The target is bacterial ribosome-binding factor A.

Target sequence: MKEETQRQKKINRQLQRDLGEMLQQDGSAIHSGVMFTVTQVRVTADLSIARVYLSLFPADDPEAIVAKVNDAAGELRYNLGKRVRHQLRKVPELHFYLDDSLDYIEKIEDKLNED

Starting binder sequence: SREVVRRIASRIKDREVLERVARVARRFAKIEDEQLLNNAFYALLAYAVKEAYEQSGDPSVFDLHARLIKDARDPEAVRRFFEEMAEEAEEALN

Structure prediction before any mutation:
Amino acid sequence: MKEETQRQKKINRQLQRDLGEMLQQDGSAIHSGVMFTVTQVRVTADLSIARVYLSLFPADDPEAIVAKVNDAAGELRYNLGKRVRHQLRKVPELHFYLDDSLDYIEKIEDKLNED
Amino acid sequence: SREVVRRIASRIKDREVLERVARVARRFAKIEDEQLLNNAFYALLAYAVKEAYEQSGDPSVFDLHARLIKDARDPEAVRRFFEEMAEEAEEALN
């Protein structure tokens, strides 16, 4: 897998913040009673697709909730476009995935321990 | 704001959780890579809010989560969050 460019990394951070805010504000319309966390965003080099990883809490059926988010992806993309229109030439399509990691802190600490 | 962080920390009763939050927050405040710093912000915030909810039963902590995400607009704000979270967790231990 190719390393991401500095521009992709910047866009990943921008989208993580914007999508995180959007889901915190509007996620209850998709599924009430769930805290949505955007744990990672990976945009393709041509900026056509953004893969968005979600942690959900509490969630009895997290896969069903992610499916609902993907059903709303077009509306989320439209609203994202309003936030980023002056910063990005192109608004990527949004594809949402479940991040079912049990300990995100441990993952961060593992990266900090690498040389 | 610091008050939002205090409200989260005050809902965590478990001493081992508070010790972890404080230790991890102080380490994460030193992260130089901005992408890793941003990921670390979401990781610690989600952990602290989850623990606060599980230990207090108070769903209003999810509003605090949303507020902190909105307020953390740049790396400096994220580092301030980590410093405040560490301090509030340490104060809750006393």

All structures and shifts in binding described here come from computation, not experiment.

The first step is A72G, in binder helix 4, where the alanine only grazes target R17. Predicted binding is greatly improved, and the design becomes the baseline. The glycine is similarly marginal to R17, but elsewhere binder N39 gains a hydrogen bond to target Y104 and binder A46 meets target T37, while binder R20 loses its contacts. Removing the methyl group may let the binder settle differently, though local contacts do not explain the gain.

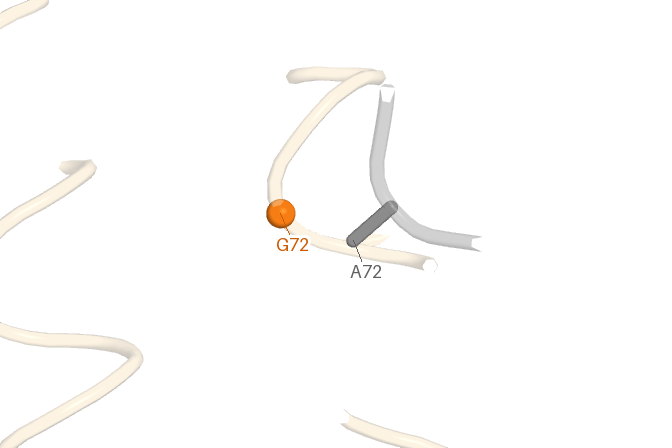
A72G, with the old side chain gray and the new one orange; target residues, blue in close-ups, are too distant to be drawn here. In every panel, a dashed line is a polar contact in that particular model; the text counts only contacts that most of the models share.

A40K/K50N alters two positions in binder helix 3, where A40 rests against target I108 and K50 against target F57. The pair underperforms badly in silico, and no reliable complex is obtained. A charge beside I108 or a shorter side chain at F57 could be responsible, but the two cannot be separated.

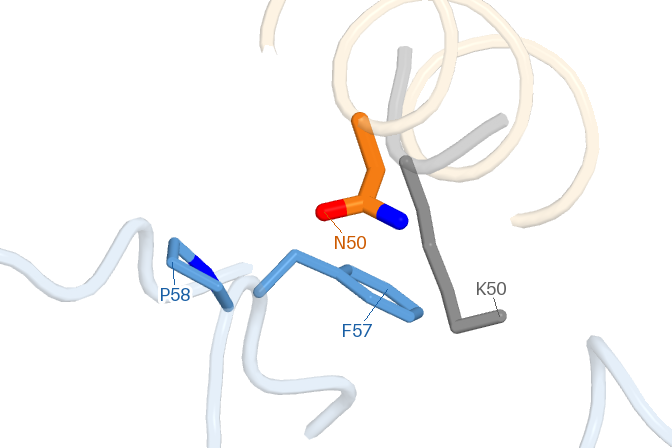
K50N, with target F57 and P58.

H65W replaces a helix 4 histidine that lies against target M35 and hydrogen-bonds to target T37. The modelled interaction gets much weaker. Tryptophan keeps both contacts and reaches target Q24, while binder E34 loses its salt bridge to target R13. The larger ring may shift the binder's seating.

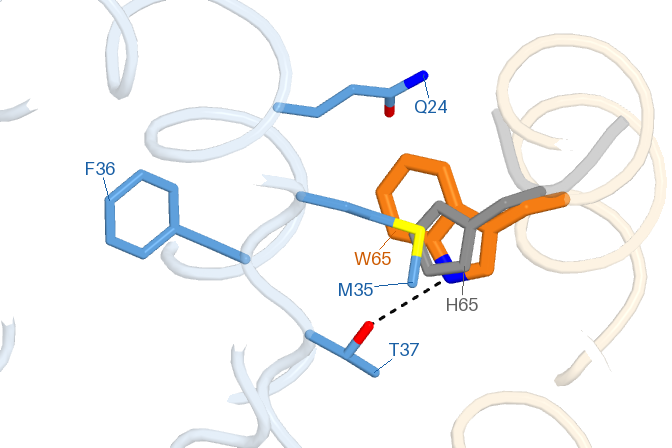
H65W, with target Q24, M35, F36 and T37.

The next step, N38L/E54G, falls in helix 3. N38 touches target R13 and hydrogen-bonds to target Q16, and E54 lies against target F57. This design outperforms the baseline in silico, and both changes are carried forward. Leucine spans target R13, Q16 and R17, whose aliphatic stems plausibly suit a nonpolar partner, whereas glycine nearly loses F57. Neither change can be credited alone.

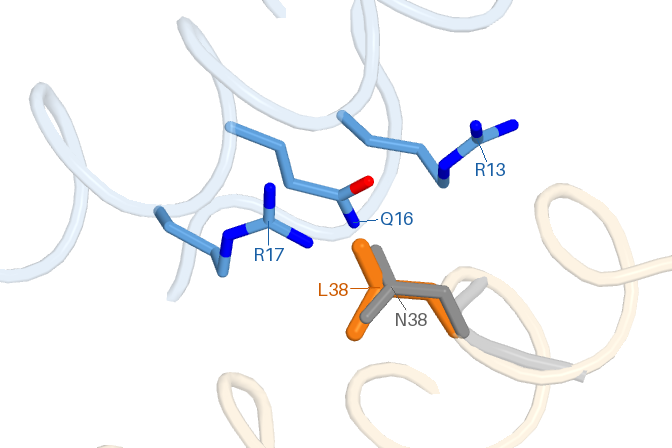
N38L, with target R13, Q16 and R17.

H65Y again replaces the histidine that contacts target M35 and T37. Predicted binding is sharply reduced. Tyrosine touches both residues and retains a hydrogen bond to T37, so the contacts offer no clear explanation. As with tryptophan, the ring may be too large for the site.

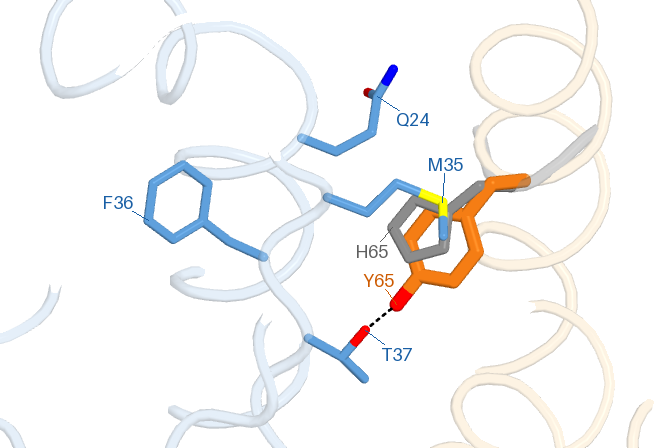
H65Y, with target Q24, M35, F36 and T37.

R73Y changes a helix 4 arginine that forms salt bridges with target D18 and E21, leans on target R17, and sits near the like charges of R17 and target R83. The result is a far weaker modelled interaction. Tyrosine keeps only the R17 contact, suggesting that the salt bridges outweigh any repulsion.

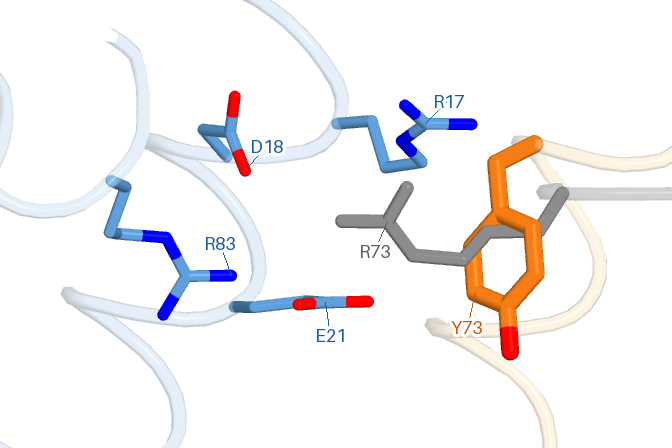
R73Y, with target R17, D18, E21 and R83.

In helix 3, A46K lengthens a small residue that sits against target T37. It underperforms by a wide margin in silico. The lysine hydrogen-bonds to target S55 but gives up T37, and several contacts elsewhere rearrange. A long, charged side chain probably fits poorly this close to the target's strands.

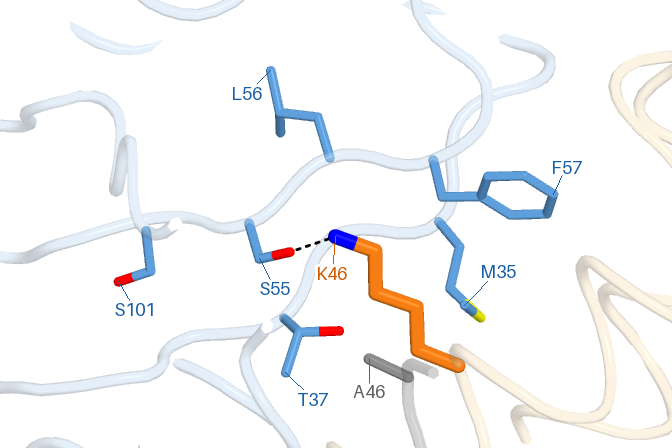
A46K, with target M35, T37, S55, F57 and S101 among the residues drawn.

Y42Q removes a helix 3 ring that bridges target Q16 and T37. Predicted binding falls steeply. Glutamine holds only T37, and binder E34 parts from target R13. The ring's breadth appears necessary to cover both the target helix and the adjacent strand.

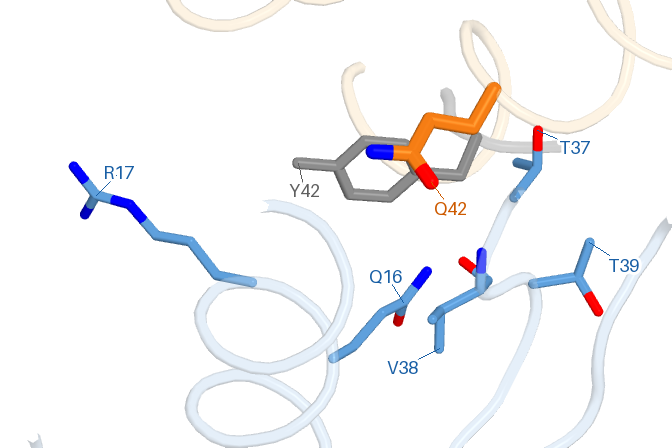
Y42Q, with target Q16, R17, T37, V38 and T39.

H65S puts a small polar residue in place of the histidine at target M35 and T37. The modelled interaction gets much weaker. Serine still touches M35 but loses the T37 hydrogen bond. Since larger rings keep that bond and also fare poorly, the site seems to require histidine's combination of size and bonding geometry.

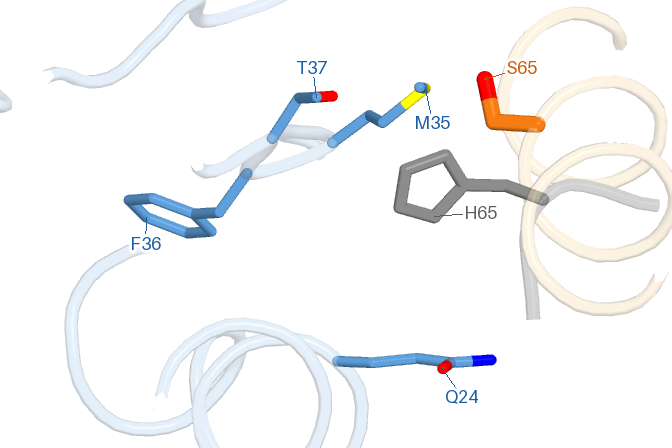
H65S, with target Q24, M35, F36 and T37.

G54V changes the helix 3 glycine, which makes only glancing contact with target F57. Predicted binding is improved, and this design becomes the baseline. Valine sits against F57 and binder F62 regains that ring, while binder N39 meets target Q40 and binder K70 meets target E21. A compact nonpolar group likely helps enclose the phenylalanine.

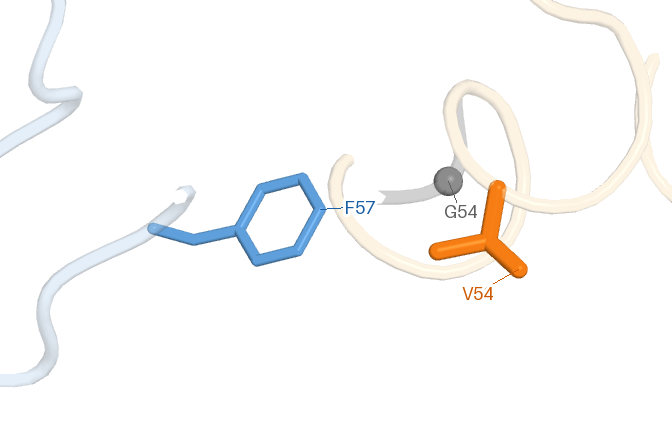
G54V, with target F57.

R73N substitutes a shorter, neutral residue for the arginine paired with target D18 and E21. The variant strongly underperforms in silico. Asparagine hydrogen-bonds to target R17 and E21, but both salt bridges are gone. Together with the tyrosine result, this points to a need for positive charge with sufficient reach.

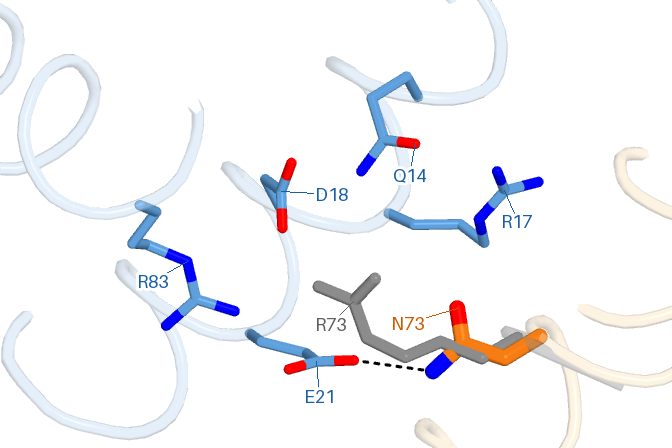
R73N, with target Q14, R17, D18, E21 and R83.

Y47T shortens a helix 3 residue that covers target L102 and I105. Predicted binding is greatly reduced. Threonine reaches only I105, and binder N39 loses target Q40 and Y104. This hydrophobic patch probably needs a large side chain.

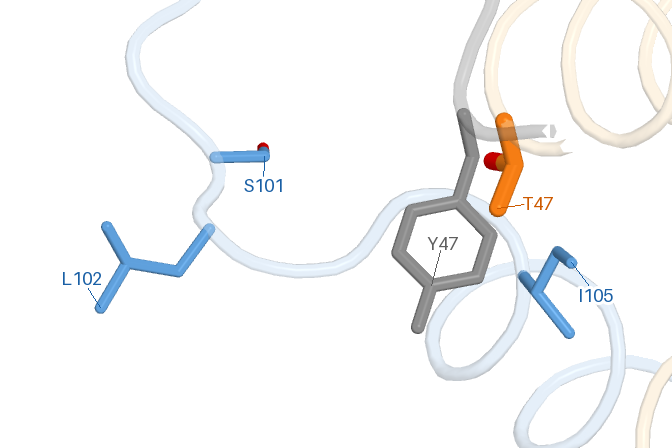
Y47T, with target S101, L102 and I105.

A43N, also in helix 3, replaces an alanine lying just within reach of target T39, S101, Y104 and I105. A much weaker modelled interaction follows. Asparagine presses against target Y104 and I108, while binder N39 loses its hold on Y104 and target Q40. The added polar bulk may crowd out better contacts.

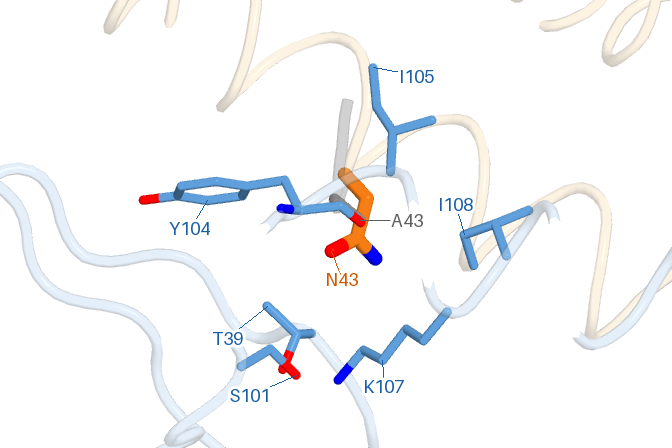
A43N, with target T39, S101, Y104, I105, K107 and I108.

F28I changes a helix 2 phenylalanine that spans target I105, I108, E109 and L112. It underperforms the baseline in silico. Isoleucine retains only I108, so hydrophobicity without the ring's reach appears insufficient along this target helix.

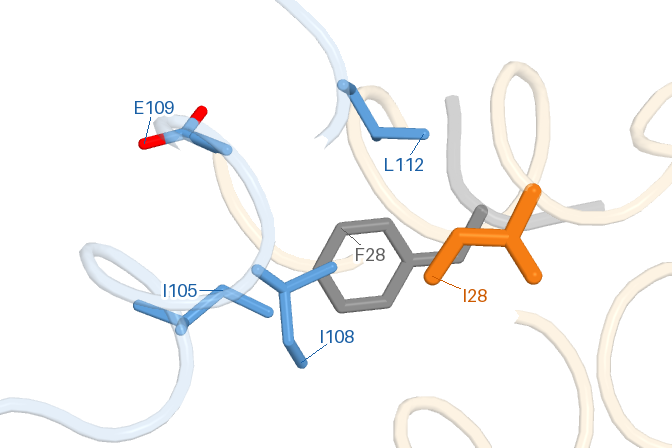
F28I, with target I105, I108, E109 and L112.

F28N/L38Q makes polar both that phenylalanine and the leucine lying across target R13, Q16 and R17. Predicted binding is severely reduced. Asparagine only brushes target I108 and L112, whereas glutamine keeps the leucine's partners and hydrogen-bonds to them. Lost packing at binder position 28 is a plausible cause, consistent with F28I, but the effect of L38Q is not isolated.

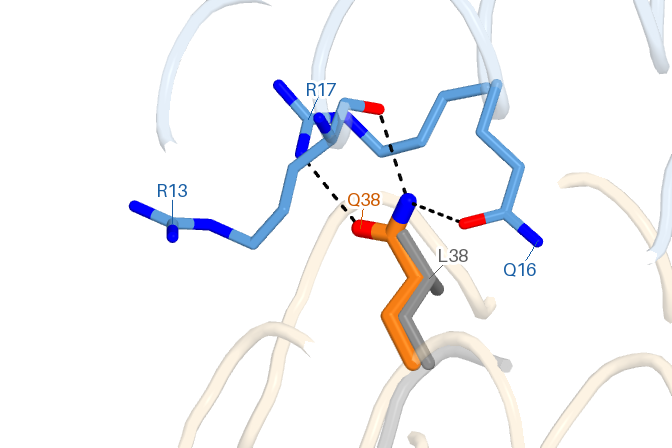
L38Q, with target R13, Q16 and R17.

Y53F removes the hydroxyl from a helix 3 ring that rests on target F57. Predicted binding is essentially unchanged, and the baseline keeps tyrosine. Phenylalanine makes the same contact, suggesting that the hydroxyl contributes little.

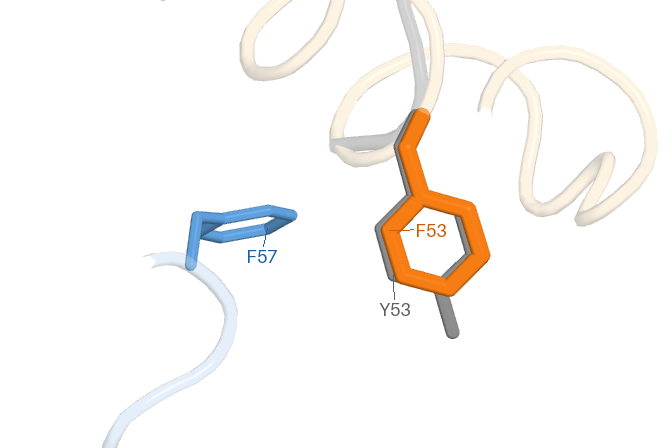
Y53F, with target F57.

Q35Y/R73Y combines a change in helix 3, where glutamine loosely borders target K9, N12, R13 and Q16, with replacement of the arginine that pairs with target D18 and E21. The modelled interaction gets far weaker. Binder Y35 lies against K9 and R13 and hydrogen-bonds to N12, but binder Y73 lacks both salt bridges and binder E34 loses R13. R73Y alone was already costly on an earlier baseline and may account for the drop, leaving the value of Q35Y unresolved.

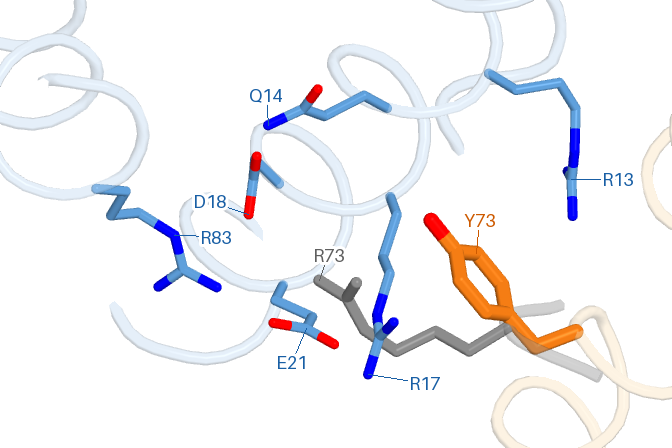
R73Y, with target R13, Q14, R17, D18, E21 and R83.

The best design overall is the baseline established by G54V. It differs from the start by N38L/E54V/A72G, has a confidently modelled interface, and far outperforms the starting binder in silico.

Final binder sequence: SREVVRRIASRIKDREVLERVARVARRFAKIEDEQLLLNAFYALLAYAVKEAYVQSGDPSVFDLHARLIKDGRDPEAVRRFFEEMAEEAEEALN

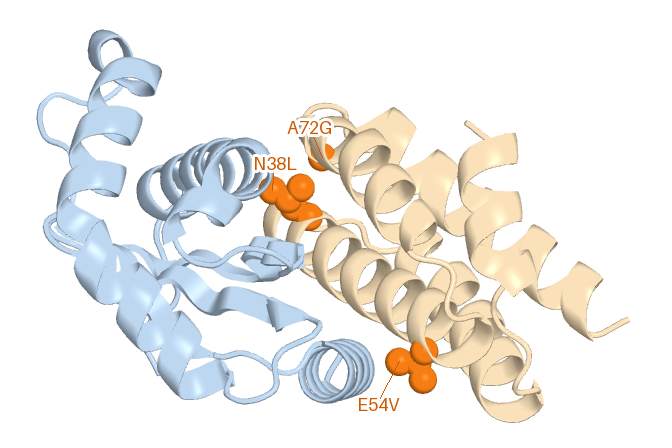
The final complex, with the target pale blue, the binder pale orange and side chains that differ from the start shown as orange spheres.

For this target, the predictions favor broad aromatic side chains at three binder positions: F28 along the target helix from I105 to L112, Y47 over target L102 and I105, and Y42 between target Q16 and T37. Target F57 is best served by nonpolar contact, with valine at binder position 54 and either tyrosine or phenylalanine at 53. The favored polar anchors are binder H65, against target M35 and T37, and binder R73, paired with target D18 and E21. Small residues are preferred at binder positions 43, 46 and 72, with glycine at the last. Leucine at 38 is compatible with the stems of target R13, Q16 and R17, although its separate contribution is unknown.

The predictions argue against shrinking the large aromatics, replacing H65 with a larger ring or with serine, neutralizing R73, and adding polar bulk at 43 or 46. New hydrogen bonds do not appear to compensate for lost packing or salt bridges.